The target is a nucleotidyl transferase of the AbiEii/AbiGii toxin family, from Terriglobia.

Target sequence: MTVYVNTFFEKRVEQLFDLAQRVEAAFSASGLEYRVVGGLATYLYVEEAEPDAGRLTRDIDIAVRRQDLEKIAAAVEPFELRYRHVAGVDMLVQTGEPTARRAVHLVFTGEKVRPEYSEAVPEIGAGSRIKGIRLIPLADLVRMKLTSFRAKDEAHIKDLDEARLITPDIEALLSEPLRARLAQARARD

Starting minibinder sequence: NFDRETVFKAGEQFRAYRKEHPDEEEGMPLDDVFLIFLYNQYYGDLDDDELVEKVKRLFNEFLASL

The predicted pose of the binder on its target:
């Protein structure tokens, strides 16, 4: 794939990583645990394996422990982030740009993001560190995407699969319903 | 997908929601809060910038109609 890097794309990447680095700095300074999930985790795994293949996102999703929430809210304030609960969604909003589309969205380990989901957000695991940012383990990322299975999640599954990141070992860890969804996603042209 | 009728119905539900959650929106543009509400309530995939701008425009029309 021939990829042209343009000023708009470079600026979006820079803004996304500036926010992610602020999250890392805040959590590290207070000894708090987090793992990036969702679109940014997908982007980083795909980009590491196949440069210029990643699909960029606008926001950051992180998995955290709910018991840490008050500590997180305090820890992020020196980094120009403020915890908000808005319309049923927990997020860290930039005090200089208080918009949901450039926020850090929180999901809580051990809880289902929606009641109808078959699997909860995984507990904090070892994961990977790419560009200084802590990522959810790849197998867990795949599980989460197959659990939510929205149109954009299917696209992310295809990106991971085309980068040869969904190995037989990862497939073996999936429950039967999620393995069926993986097969469904692979069968689509 | 999100035509005027759909957005206006969601707008009425959002007004009811706001009455029960008056402090959630402090310091955030109201149309951004509505967008979060819409995504969360309808489990929508509203990551298309053009669609988002359409929804925000229709929401502002809803507000002007009150």
């Amino acid at each position: 794939m021939t990829v042209y890097v343009n000023t708009f794309f470079e600026k979006r990447v820079e803004q996304l990583f500036d926010l992610a680095q602020r999250v890392e700095a805040a959590f590290s300074a207070s000894g708090l645990e987090y793992r990036v999930v969702g679109g940014l985790a997908t982007y980083l795994y795909v980009e590491e394996a196949e440069p210029d293949a990643g699909r960029l996102t606008r926001d950051i999703d992180i998995a955290v422990r709910r018991q840490d929430l008050e500590k997180i809210a305090a820890a992020v304030e020196p980094f120009e982030l403020r915890y908000r609960h808005v319309a049923g969604v927990d997020m860290l909003v930039q005090t200089g740009e208080p918009t949901a589309r450039r926020a850090v969205h929180l999901v809580f380990t051990g809880e289902k993001v929606r009641p109808e989901y078959s699997e909860a957000v995984p507990e904090i695991g070892a994961g990977s560190r790419i560009k200084g940012i802590r990522l959810i383990p790849l197998a867990d990322l795949v599980r989460m995407k197959l659990t939510s299975f929205r149109a954009k999640d299917e696209a992310h599954i295809k990106d991971l699969d085309e980068a040869r990141l969904i190995t037989p070992d990862i497939e073996a860890l999936l429950s039967e319903p999620l393995r069926a969804r993986l097969a469904q996603a692979r069968a689509r042209d | 997908n999100f035509d005027r009728e759909t957005v206006f119905k969601a707008g009425e539900q959002f007004r009811a929601y706001r009455k029960e959650h008056p402090d959630e929106e402090e310091g955030m543009p109201l149309d951004d809060v509505f967008l979060i509400f819409l995504y969360n309530q309808y489990y929508g995939d509203l990551d298309d910038d053009e669609l988002v701008e359409k929804v925000k425009r229709l929401f502002n029309e809803f507000l002007a109609s009150l």

Every structure and every effect described here rests on computational prediction, not on measurement.

The paired mutations E24D and V33I probably leave the binder holding the target about as tightly as before. In the binder's first loop, E24 hydrogen-bonds through its backbone to target R84, bonds to the backbone of target A87 and lies against target V86. The shorter aspartate keeps both bonds but gives up the packing. In helix 2, isoleucine at position 33 rests on V86 as valine does, and binder Y17 adds a bond to the A87 backbone. These small changes appear to balance, and the starting design remains the incumbent.

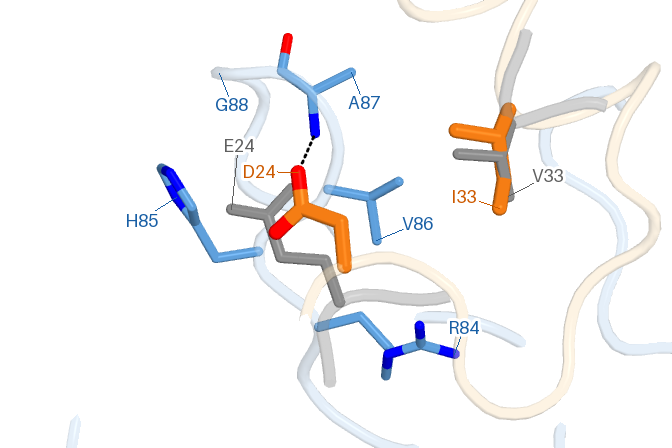
E24D and V33I beside target R84 through G88, with old side chains in gray, new ones in orange and target residues in blue. Here and below, any dashes link polar atoms that lie close in one sampled model; the description keeps to bonds found in a majority of the models.

Binding after D47Q is predicted to be on par with that of the incumbent. Binder D47, in the loop between helices 2 and 3, only grazes target R101 and K152. Glutamine hydrogen-bonds to target D59 and the backbone of target R58, while its own backbone bonds to R101. The new bonds bring no evident benefit, perhaps because polar groups must give up water to form them, and the mutation is not kept.

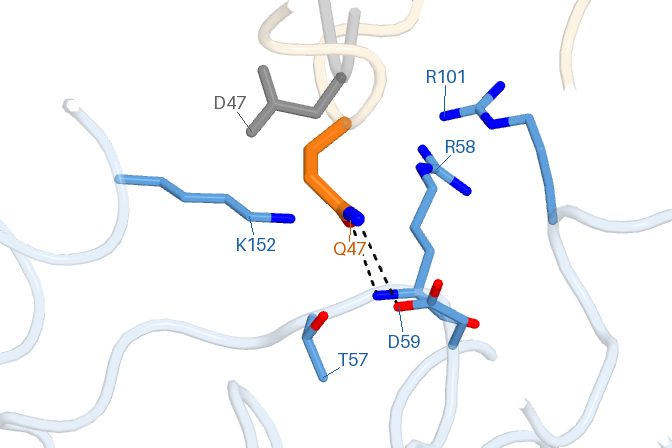
D47Q with target T57, R58, D59, R101 and K152.

The variant carrying E25Q and D49R loses predicted affinity and is set aside. In binder helix 3, D49 forms salt bridges with target R58 and R101, whereas arginine finds no lasting partner. Glutamine at loop position 25 loses a marginal contact with target R84. Binder V52 also parts from R101, and binder E24 loses its bond to R84. Placing a positive charge opposite two arginines is the likelier cause, although neither mutation is tested alone.

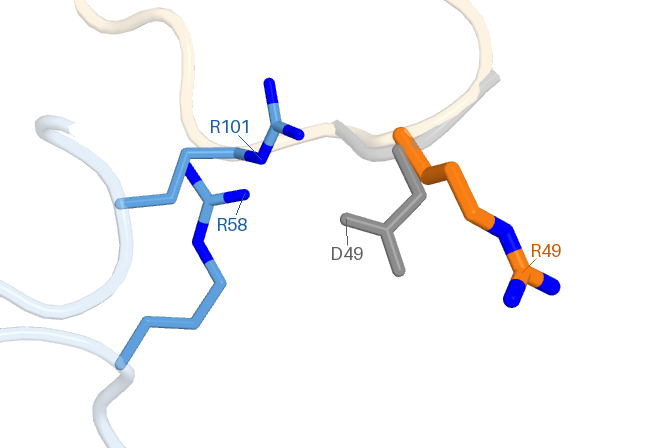
D49R with target R58 and R101.

In silico, the affinity of the E26Y variant is level with that of the incumbent. Binder E26 bonds to target R84 through its backbone, while tyrosine merely brushes R84 and V86. Elsewhere, binder E24 loses its bond to R84 and binder I36 leaves target A87, but binder Y17 gains a bond to the A87 backbone and binder D32 settles against target A100. The exchange seems to be an even one, and tyrosine is not adopted.

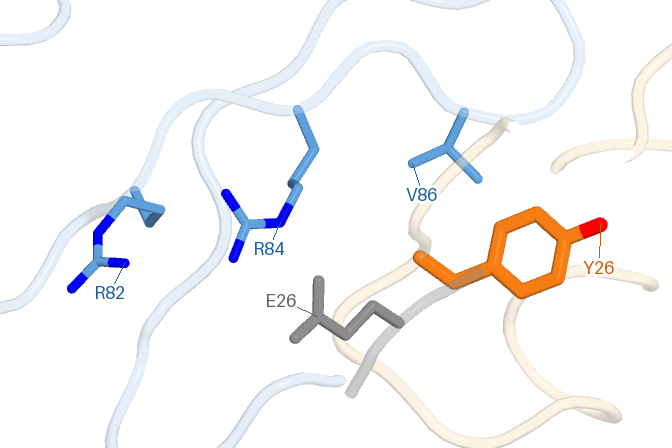
E26Y with target R82, R84 and V86.

Together, Y43W and D45W probably leave the strength of binding much as it is. In the binder's second loop, Y43 lies against target R114 and R150, and D45 against target K152. W43 meets target V113 instead, W45 makes no sustained contact, and binder N40 gains packing with target G88. The larger rings seem to relocate contact without improving it, so the incumbent stands.

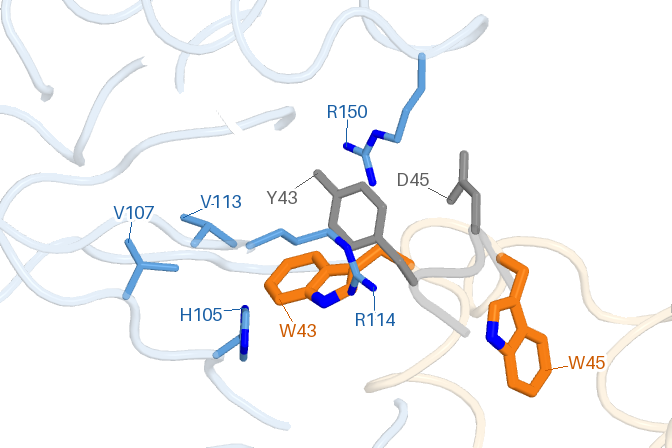
Y43W and D45W with target H105, V107, V113, R114 and R150, the old binder superimposed on the new pose.

Modelled binding after V52Y is comparable to that of the incumbent. Valine and tyrosine at this helix 3 position both rest against target R101, and binder M28 picks up contacts with target V86 and T99. The site apparently has room for a ring but does not reward it, and valine stays.

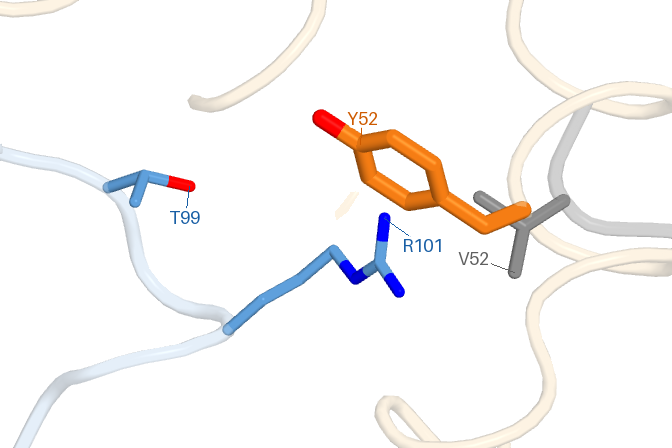
V52Y with target T99 and R101.

The V55I variant is expected to keep its affinity. Neither side chain at this position in binder helix 3 is in regular contact with the target, so the added carbon presumably has little to act on. The mutation is not carried forward.

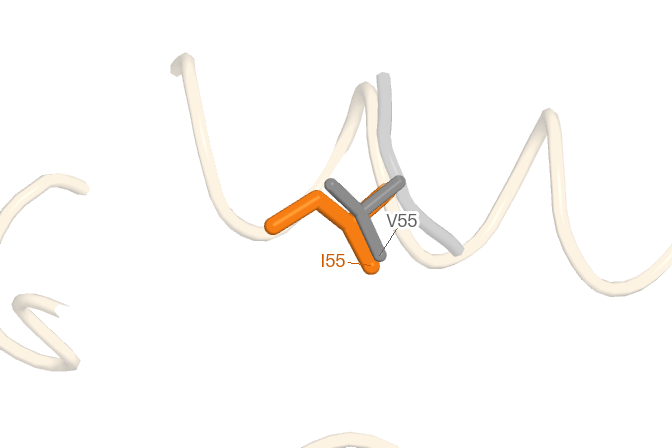
V55I, with no target residue near enough to be drawn.

In silico, the affinity of the variant combining D32T and F37V falls far below that of the incumbent. In binder helix 2, D32 hydrogen-bonds to target T99 and lies against it, while F37 only skims target A87. The variant cannot be placed reliably on the target, so its contacts are unknown. Threonine may fail to replace the aspartate, or removing the aromatic ring may weaken the binder's own packing. The two effects cannot be separated, and both mutations are dropped.

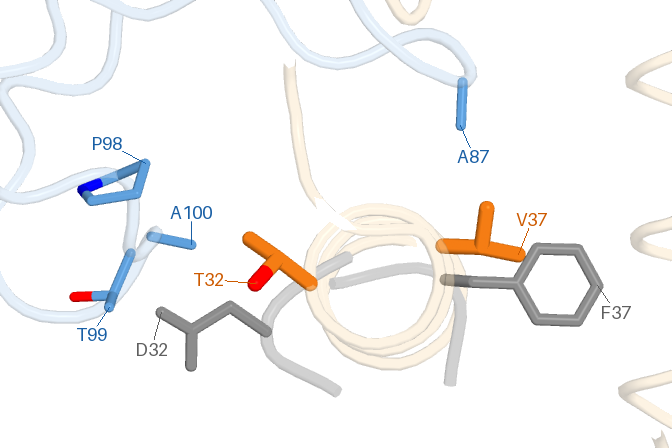
D32T and F37V with target A87, P98, T99 and A100.

The combination of M28Y and N40E probably leaves the binder holding the target far less tightly. In the incumbent, loop residue M28 touches target V93. N40, in helix 2, bonds to the backbone of target A87, rests on target V89 and bonds through its own backbone to target R114. No dependable bound arrangement emerges for this variant, which is discarded. A rigid ring may not fit where flexible methionine does, and glutamate lacks the hydrogen-bond donor of the asparagine side chain; either change, or both, could be responsible.

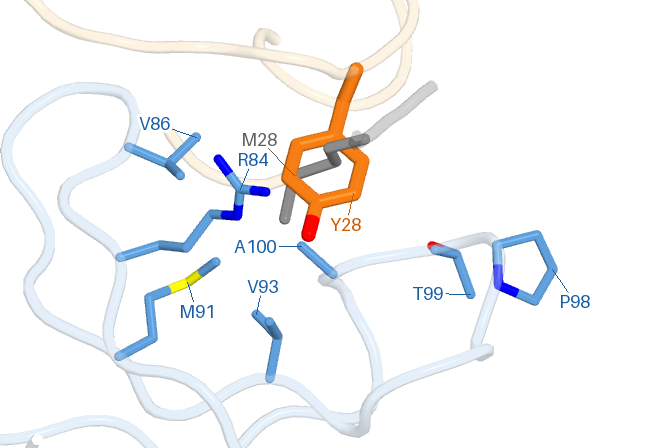
M28Y with target R84, V86, M91, V93 and P98 through A100.

Predicted binding after E26P is better than that of the incumbent. The backbone bond from binder position 26 to target R84 gives way to packing of the proline ring against target V86. Binder M28 now also reaches target P98, T99 and A100, although binder E24 loses its bond to R84 and binder D32 its bond to T99. Proline restricts the backbone and may hold the loop in a shape suited to nonpolar contact, which would explain why it helps where tyrosine does not. This variant becomes the incumbent.

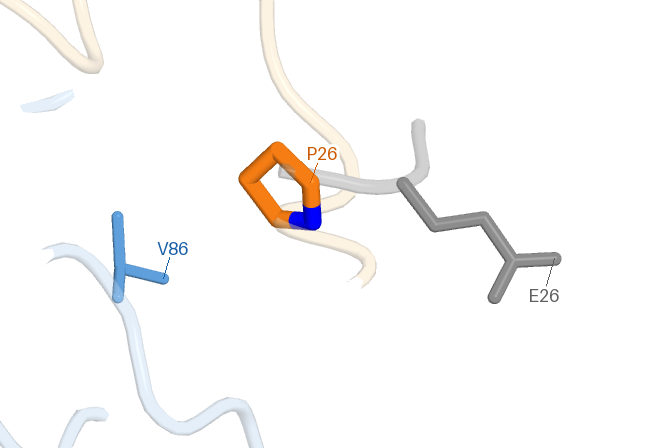
E26P with target V86, the old binder superimposed on the new pose.

The D45E variant of this new incumbent loses computed affinity. Binder D45 sits at the edge of contact with target K152, and glutamate, despite its identical charge, has no persistent partner. Farther away, binder D32 loses a hydrogen bond to the backbone of target A100. The longer side chain may shift how the binder sits, but so faint a local contact does not fully explain the decline. Aspartate is retained.

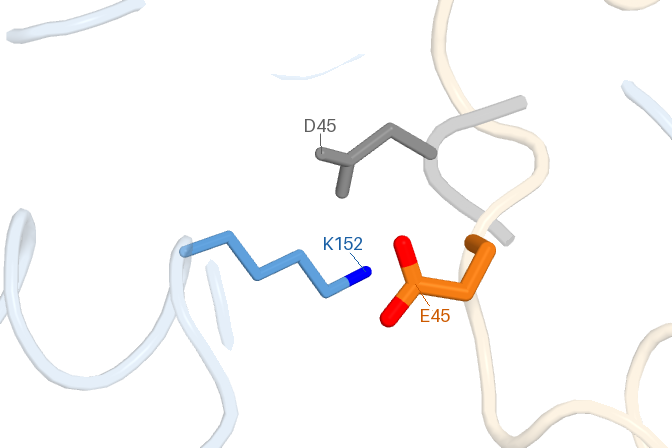
D45E with target K152.

In silico, affinity with P26L and D45N declines relative to the incumbent. Leucine regains the backbone bond to target R84 but lacks proline's contact with target V86, while asparagine grazes target K152 much as aspartate does. Binder D32 loses both its bond and its packing with target A100, and binder F37 comes away from target A87. Loss of proline's restraint is a plausible cause, though D45N may contribute. Neither mutation is kept.

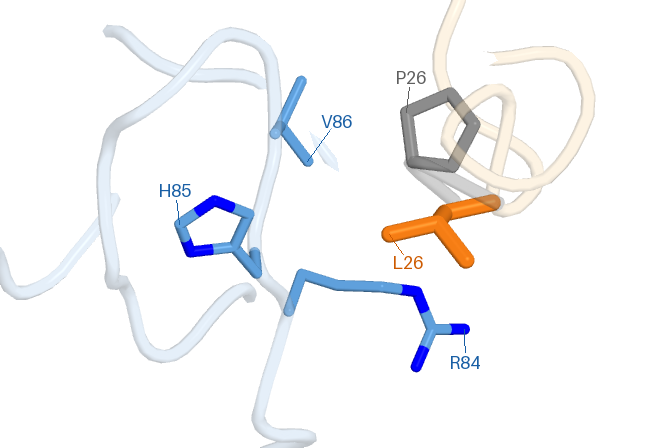
P26L with target R84, H85 and V86.

Introduced together, I36V and G44L probably leave the binder gripping the target far more tightly. In helix 2, I36 sits on a nonpolar patch formed by target V86, V89, M91 and A100. Valine keeps all these partners and adds A87, and binder Y39 gains packing against target V89 and H105. The smaller side chain may let the helix settle more snugly. Loop position 44 has no regular target contact as either glycine or leucine, but leucine could stiffen the loop, so neither mutation can take sole credit. Both pass into the new incumbent.

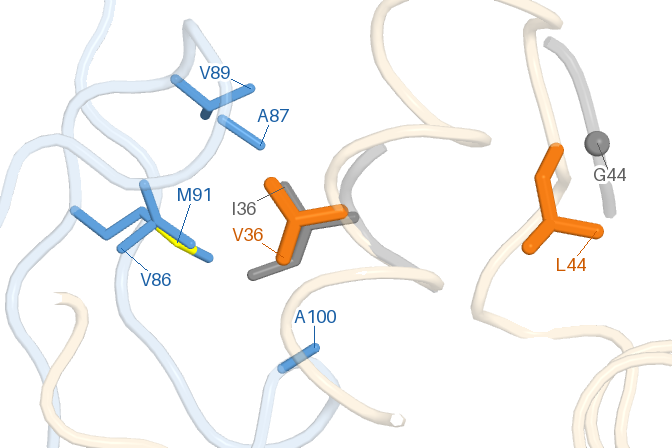
I36V and G44L with target V86, A87, V89, M91 and A100.

Binding after E25D is computed to be about equal to that of the incumbent. In the binder's first loop, a glancing contact with target R84 becomes a backbone hydrogen bond. As at position 26, such a bond to R84 appears to be worth little, and glutamate stays.

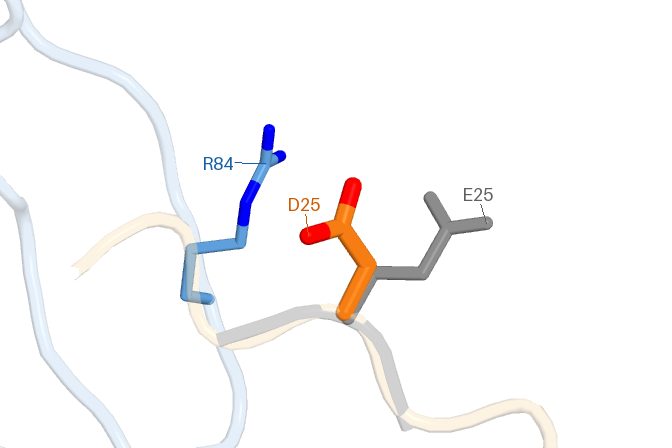
E25D with target R84.

The R15L variant keeps its predicted affinity. Neither arginine nor leucine at this position in binder helix 1 engages the target consistently, which may be why removing the charge has so little effect. The incumbent is unchanged.

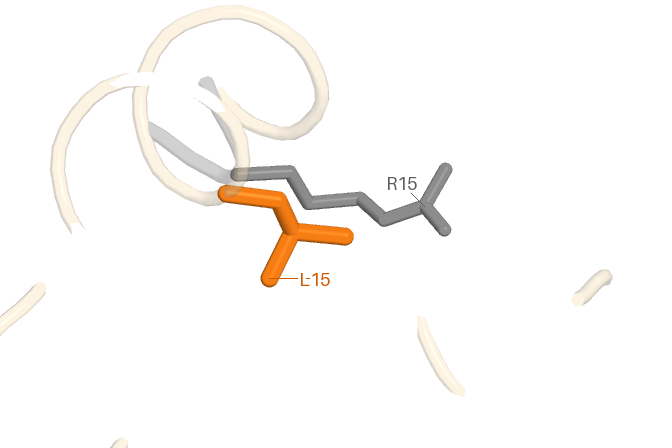
R15L, with no target residue close enough to be shown.

The best design overall carries E26P, I36V and G44L. It has a confidently modelled interface and is predicted to bind far better than the starting design.

Final sequence: NFDRETVFKAGEQFRAYRKEHPDEEPGMPLDDVFLVFLYNQYYLDLDDDELVEKVKRLFNEFLASL

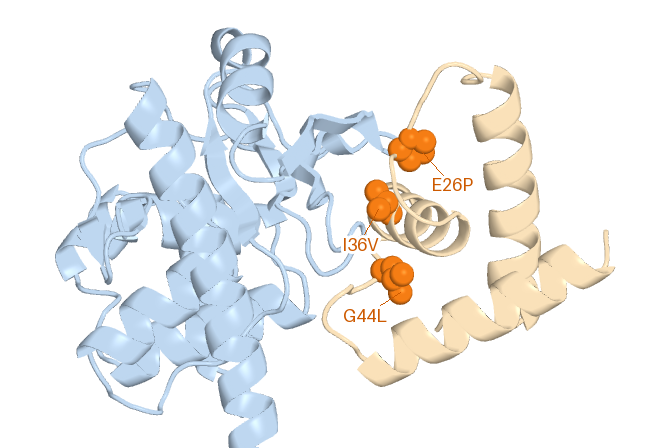
The whole final complex, with the target in pale blue, the binder in pale orange and the side chains that differ from the start as orange spheres.

The predictions favor a binder that fits closely over the target's nonpolar patch of V86, A87, V89, M91, V93 and A100. Binder helix 2 carries this contact with compact aliphatic side chains at 33 and 36, aromatic rings at 37 and 39, and D32 and N40 bonding to the target backbone at A100 and A87 respectively. Valine at 36 is favored in combination with leucine at 44. The first loop extends the cover with proline at 26 and a flexible methionine at 28, while binder Y17 and E24 bond to the backbone of the target's A87 and G88 loop.

Beside this patch, the target's basic residues favor acidic partners: binder D49 for R58 and R101, and binder D45 and D47 for K152, with aspartate preferred to glutamate at 45. The changes to avoid, each seen only as a pair, are D32T with F37V, M28Y with N40E, E25Q with D49R, and P26L with D45N. Extra bulk at binder positions 33, 43, 52 and 55, and extra hydrogen bonds from 25 and 47, bring no predicted gain in the variants tried.